# Mutating a minibinder against YhcF

The target is YhcF, a GntR-family transcriptional regulator from Bacillales: MGIDFKPDKPIYQQIMDLISSEIIRGKRCPGDRLTSVRDYAVEIGVNANTIQRVYQELERIGIVESRRGQGTFITENHNRLHQLREEMKQQYIQSFVSDMQSLGFSLREMIEGIHQYTKKGDDDDQA

The starting design is a 74-residue helical minibinder: MKKLTKKEFYAAQNRFFKEMRRVAKKYGIDEEKYKELARPFHQKFAKAIQNEEYTQEFVDEMHKEFLEKIKEAA

Co-folded model of the target and the binder:
């Protein structure tokens, strides 16, 4: 229902990440119409100006397109959506690395830990 | 079964939708109807990417299926 926003990231960025994740996972398709600013603001539990900022920024980076009098639509530019997927992956890797370095772990320790994690995951579940 | 690289699969997807939109227009299918017909194919490609199922056989099947849907709708 509502979203549990984390305090270390701007709310509009978290909403952008949510929408982007839904696109990448196929819950939202190229050409889909987004919920109106007002209705989505109610659904998320935030100020409409926040959703307006989210939609404007998504349009600026080429993920959505406004159509006069019809609303906002997910781009059909497949290359851009492929780039979005890669950008989100890189963004989350950077955040993970930054957090781990703040805790005093080296890049080498992170890489080794990830290798060990993938071996454990392969043994338990393959889906 | 022939595996494609991730880059090759993305290129095939881009070409697929570009070609199918052109074909749909040639059959007289308007943009709103095209979007309706295309939705399940967008979803199938998204799932294939999530599952890393980058195969030529998948792309070929999508071409066959979408052409059939376009002809049925025409």
């Amino acid at each position: 229902m509502g979203i549990d926003f984390k305090p270390d990231k701007p709310i509009y960025q978290q909403i952008m990440d949510l929408i982007s994740s839904e696109i990448i996972r196929g819950k939202r398709c190229p050409g889909d119409r987004l919920t109106s600013v007002r209705d989505y603001a109610v659904e998320i539990g935030v100020n409409a100006n926040t959703i307006q900022r989210v939609y404007q920024e998504l349009e600026r980076i080429g993920i959505v397109e406004s159509r006069r009098g019809q609303g906002t639509f997910i781009t059909e530019n497949h290359n851009r959506l492929h780039q979005l997927r890669e950008e989100m992956k890189q963004q989350y890797i950077q955040s993970f690395v930054s957090d781990m370095q703040s805790l005093g772990f080296s890049l080498r320790e992170m890489i080794e830990g990830i290798h060990q994690y993938t071996k454990k995951g392969d043994d338990d579940d393959q889906a | 079964m022939k595996k494609l690289t991730k880059k090759e699969f993305y290129a095939a997807q881009n070409r697929f939708f570009k070609e199918m939109r052109r074909v749909a227009k040639k059959y007289g299918i308007d943009e709103e109807k095209y979007k309706e017909l295309a939705r399940p194919f967008h979803q199938k490609f998204a799932k294939a990417i999530q599952n890393e199922e980058y195969t030529q056989e998948f792309v070929d099947e999508m071409h066959k299926e979408f052409l059939e849907k376009i002809k049925e709708a025409a």

The site on the target includes a helix end (I23 to R25), the loop that follows (G26 to D32), strand residue R67, loop residue E76 and a helical face running from H78 to K89. All structures and binding effects here come from computation, not experiment.

Each variant is made from, and compared with, the best design so far, called the reference. The first reference is the starting design, which cannot be placed reliably on the target.

## Q13R and Q50M

Q: Binder Q13, in helix 1, and Q50, in helix 2, have no assignable contacts. Are Q13R and Q50M together predicted to weaken binding?

A: Yes, they are. This variant also lacks a reliable placement, so contacts cannot explain the decline. The reference stays.

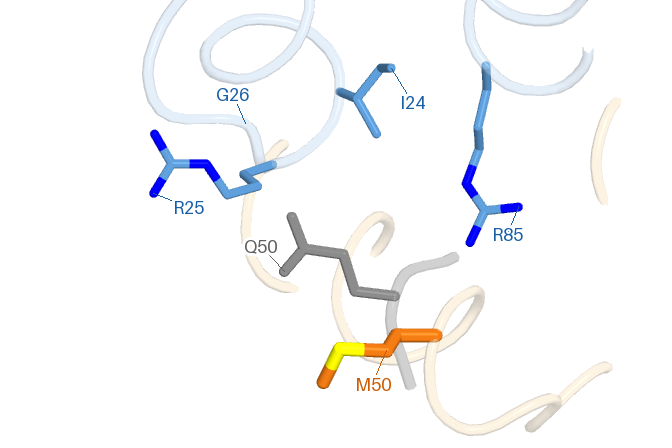
Q50M near target I24, R25, G26 and R85, with the old side chain gray, the new one orange and target residues blue. Only one of the repeated predictions is pictured each time, with dashes for its possible hydrogen bonds; the text goes by what most predictions agree on, which may be fewer bonds.

## N14D and K35A

Q: Binder N14, in helix 1, and K35, in helix 2, likewise have no known partners. Are N14D and K35A likely to strengthen predicted binding?

A: No, the pair is probably neutral. The binder's position remains uncertain, and neither mutation is kept.

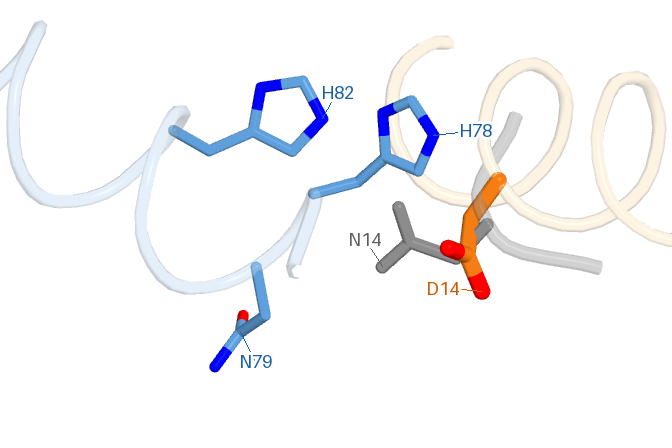
N14D beside target H78, N79 and H82.

## H42Y and E72K

Q: Binder H42, in helix 2, and E72, in helix 3, have no defined contacts either. In what direction, if any, would H42Y and E72K move predicted binding?

A: Upward, and both enter the reference. The binder now has a credible placement, with Y42 against target C29, P30 and H78, while K72 makes no lasting contact. The larger ring plausibly fills the space between the target's loop and helix, though neither mutation is tested alone.

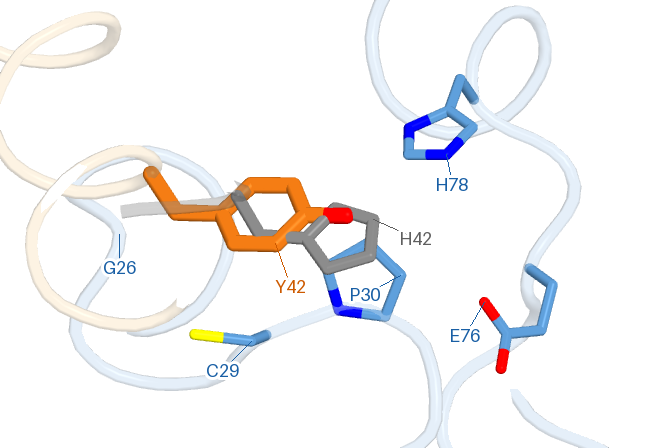
H42Y among target G26, C29, P30, E76 and H78.

## R21I and R39A

Q: Binder R21, in helix 1, forms a salt bridge with target E76. Binder R39, in helix 2, forms one with target D32 and rests on C29. If R21I and R39A were the only differences from the reference, would binding remain the same?

A: No, it is predicted to fall sharply, and the reference stays. The binder loses its reliable placement. Neither new side chain can pair with an acid, which probably matters, but the two losses cannot be separated.

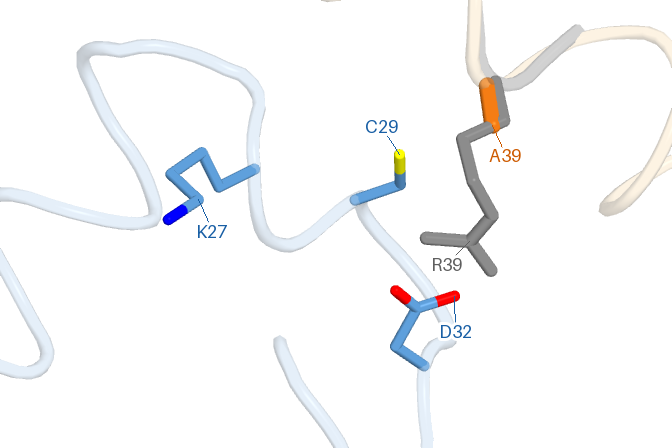
R39A with target K27, C29 and D32.

## Y42F and Q43E

Q: Binder Y42 touches target C29, P30 and H78, and its neighbor Q43 lies against target G26. Do Y42F and Q43E weaken binding?

A: No, modelled binding looks unaffected. F42 touches the same residues, and E43 forms a salt bridge with target K27. The ring seems to matter more than its hydroxyl, although the mutations could offset each other. Neither is kept.

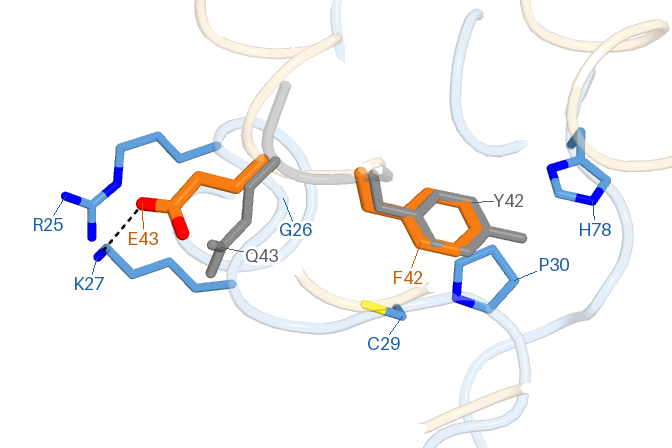
Y42F and Q43E near target G26, K27, C29, P30 and H78.

## R21K

Q: Binder R21 pairs with target E76. Is R21K likely to strengthen binding?

A: No, it is predicted to be neutral. K21 preserves the salt bridge, suggesting that either positive side chain serves. The reference keeps R21.

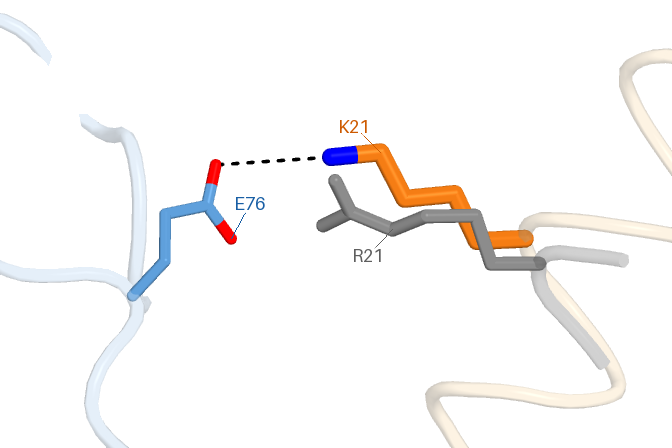
R21K beside target E76.

## Y42I

Q: The ring of binder Y42 sits against target C29, P30 and H78. In what direction, if any, would Y42I move binding?

A: Steeply downward in the prediction, leaving no dependable placement. Isoleucine is hydrophobic, but its short, branched shape probably cannot cover the surface that a flat ring does. Y42 stays.

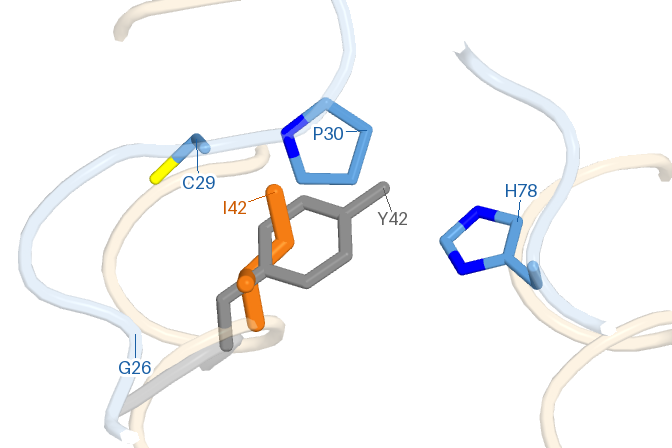
Y42I among target G26, C29, P30 and H78.

## A12G and R21K

Q: In helix 1, binder A12 has no persistent target contact, while R21 pairs with target E76. With only A12G and R21K changed, would binding remain the same?

A: Yes, it is expected to stay about the same. G12 gains no partner, and K21 again holds the salt bridge. Glycine often destabilizes helices, but no clear cost appears here. The reference is unchanged.

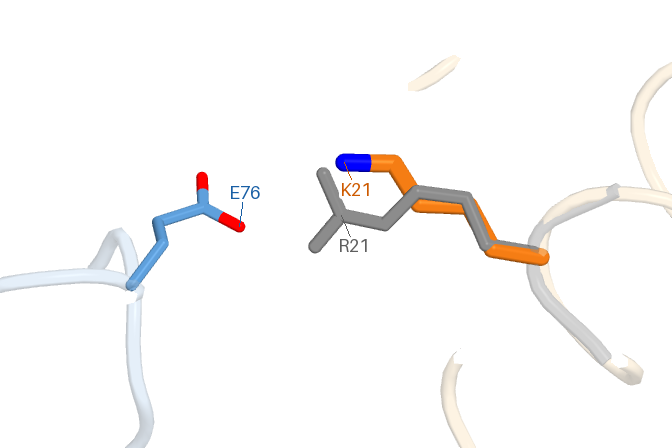
R21K shown with target E76.

## Y42A

Q: Binder Y42 spans target C29, P30 and H78. Does trimming it to a methyl group with Y42A weaken binding?

A: Yes, the computed loss is large, and the binder's position becomes uncertain. Alanine presumably leaves the ring's space empty. The reference retains Y42.

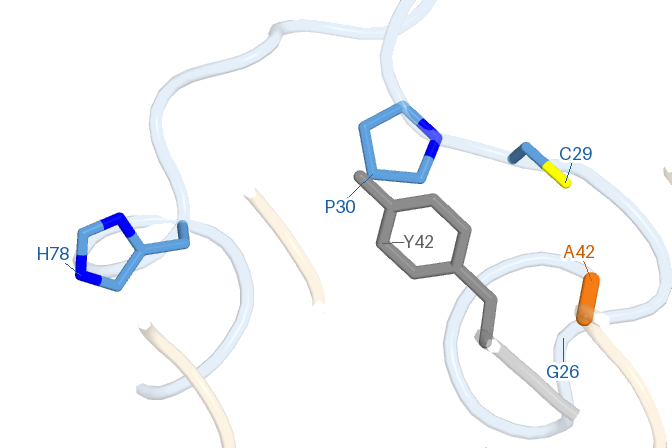
Y42A with target G26, C29, P30 and H78.

## Y42L and Q43Y

Q: Binder Y42 meets target C29, P30 and H78, and binder Q43 meets target G26. Are Y42L and Q43Y likely to strengthen binding?

A: No, they are predicted to weaken it greatly, and both are dropped. No trustworthy placement remains. The result fits a need for a ring at binder position 42, though a bulky Y43 could also crowd the target loop.

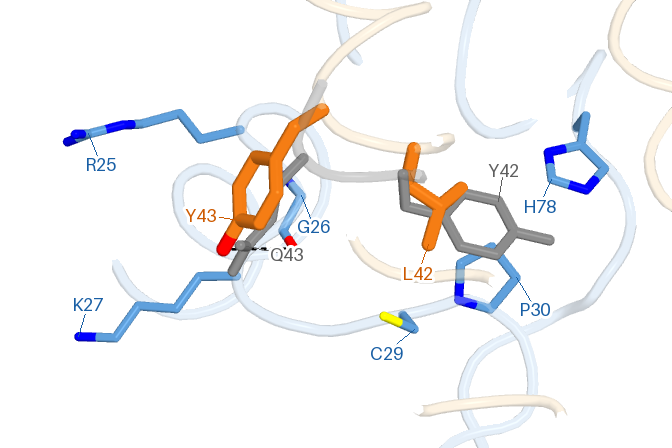
Y42L and Q43Y near target G26, K27, C29, P30 and H78.

## K6E and Y10L

Q: In helix 1, binder K6 forms a salt bridge with target E86 but lies near the positive R85 and K89. Binder Y10 leans on target H82. In what direction, if any, would K6E and Y10L move binding?

A: In neither; predicted binding stays about level, and the reference stands. E6 only grazes target R85, while L10 still meets target H82. Losing both an attraction and a repulsion at binder position 6 may roughly cancel out.

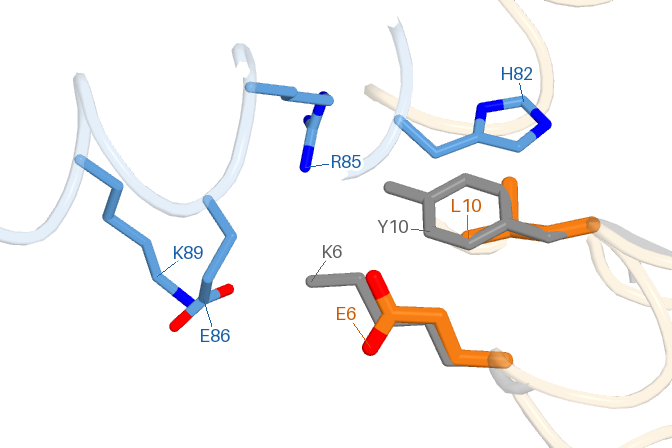
K6E and Y10L alongside target H82, R85, E86 and K89.

## E31H

Q: Binder E31, in helix 2, sits close to another negative charge, target E76. If E31H were the only difference from the reference, would binding remain the same?

A: No, it is predicted to increase, and E31H joins the reference. H31 hydrogen-bonds to target E76, so the gain probably comes from replacing repulsion with a favorable contact.

Elsewhere, binder Y10 gains a hydrogen bond to target E86, and binder F17 settles against target H78. Less favorably, binder K35 approaches the target's positive R67, and binder A46 leaves target R25.

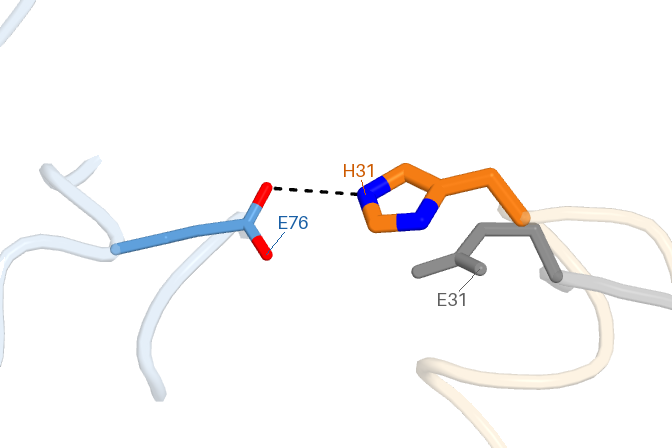
E31H beside target E76.

## Y10F and K35T

Q: Binder Y10 touches target H82 and hydrogen-bonds to E86. Binder K35 rests on target G31 and bonds to its backbone, close to target R67. Do Y10F and K35T weaken binding?

A: Yes, in the prediction they do, and neither is kept. F10 still touches target H82 but has no hydroxyl for E86. The shorter T35 lies against target D32 without the backbone bond.

Binder H31 switches from target E76 to target G31, binder N14 replaces F17 against target H78, and binder Y42 loses a hydrogen bond to the backbone of target I23. The lost bonds plausibly explain the decline, but either mutation could be responsible.

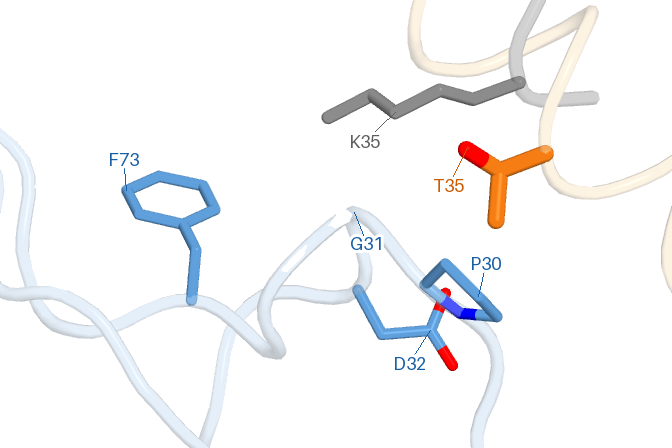
K35T near target P30, G31, D32 and F73.

## Q50E

Q: Binder Q50 only brushes target R85. Is Q50E likely to strengthen binding?

A: No, it is predicted to weaken binding severely, and the reference stays. The binder can no longer be placed with confidence. So slight an original contact does not explain so large a loss.

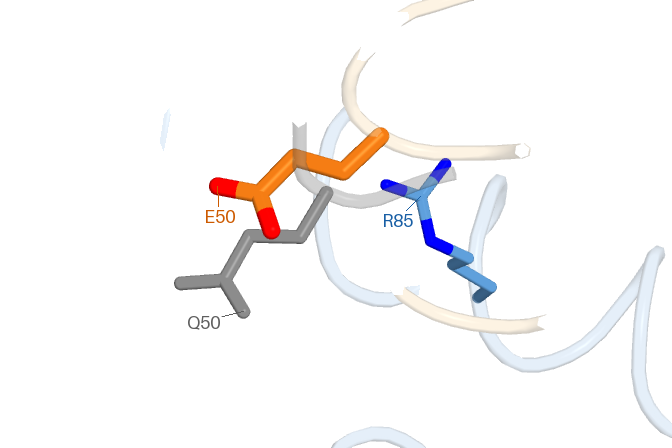
Q50E near target R85.

## F17Y and H31K

Q: Binder F17, in helix 1, lies against target H78, and binder H31 hydrogen-bonds to target E76. In what direction, if any, would F17Y and H31K move predicted binding?

A: Downward, so neither is kept. Y17 still meets target H78, but K31 hardly engages target E76 despite its opposite charge. Binder Y10 loses its bond to target E86, binder K35 eases away from target G31 and R67, and binder A46 returns to target R25. Histidine may fit better than flexible lysine, though the added hydroxyl on Y17 could also contribute.

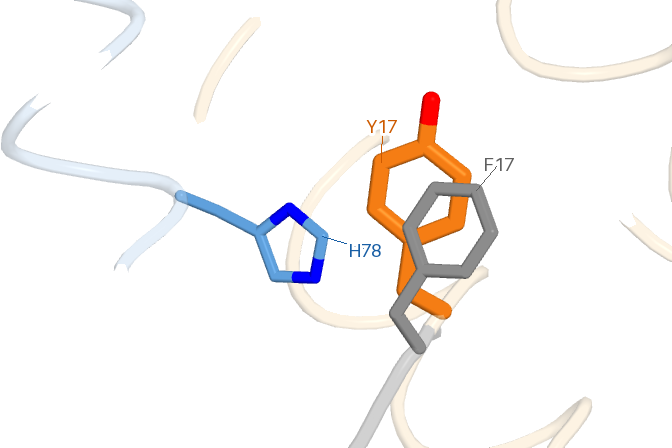
F17Y beside target H78.

## Q13D and Q50E

Q: Binder Q13 makes only glancing contact with target H78 and H82, as binder Q50 does with target R85. If Q13D and Q50E were the only differences from the reference, would binding remain the same?

A: No, it is predicted to increase, and this variant becomes the reference. D13 rests against target H82 and hydrogen-bonds to it, while E50 forms a salt bridge with target R25. Binder Y10 gains a hydrogen bond to target R85 and nestles against E86, while binder N14 loses its hydrogen bonds to target N79 and H82.

Q50E alone fares far worse against the same reference, so adding Q13D makes the difference. Perhaps D13 holds the binder where E50 can reach its partner. Q13D is not tested alone, so whether E50 helps remains open.

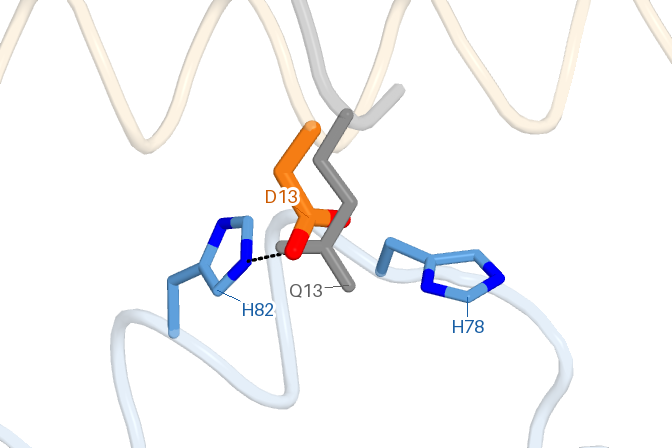
Q13D with target H78 and H82.

## The resulting design

The best design overall carries Q13D, E31H, H42Y, Q50E and E72K. It is predicted to bind far better than the start, with a confidently modelled interface.

Its sequence is: MKKLTKKEFYAADNRFFKEMRRVAKKYGIDHEKYKELARPFYQKFAKAIENEEYTQEFVDEMHKEFLEKIKKAA

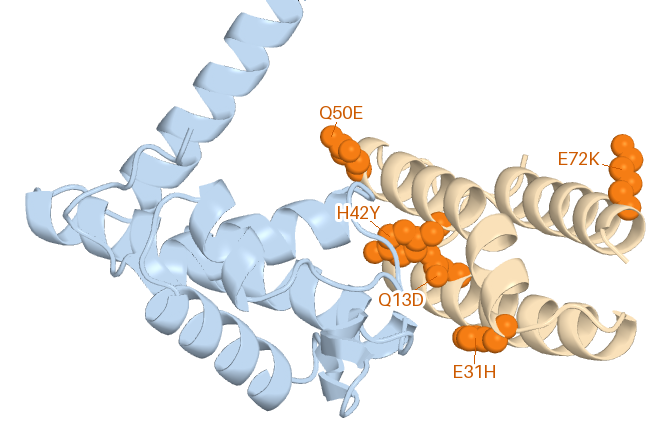
The whole final complex, with the target pale blue, the binder pale orange and side chains that differ from the start as orange spheres.

## What this target wants from a binder

The predictions favor an aromatic ring at binder position 42, against target C29, P30 and H78. Tyrosine serves, as does phenylalanine alongside Q43E. Nearby on helix 2, binder R39 pairs with target D32, while binder K35 and Q43 bond to the backbone of the target loop. Long, polar side chains appear to suit these positions, although none is mutated alone.

Opposite target E76, the predictions favor histidine at binder position 31. Binder position 21 accepts arginine or lysine in earlier variants but is not among the final contacts. Along the target helix, the favored arrangement has binder F17 on target H78, binder Y10 bonding to target R85 and E86, and the short acid of binder D13 at target H82. Binder E50, facing target R25, is favored only in company with D13.

The predictions argue against small or aliphatic residues at binder position 42, glutamate at 31, and Q50E on its own. They also disfavor removing the charges of binder R21 and R39 together, or the hydrogen bonds of binder Y10 and K35 together.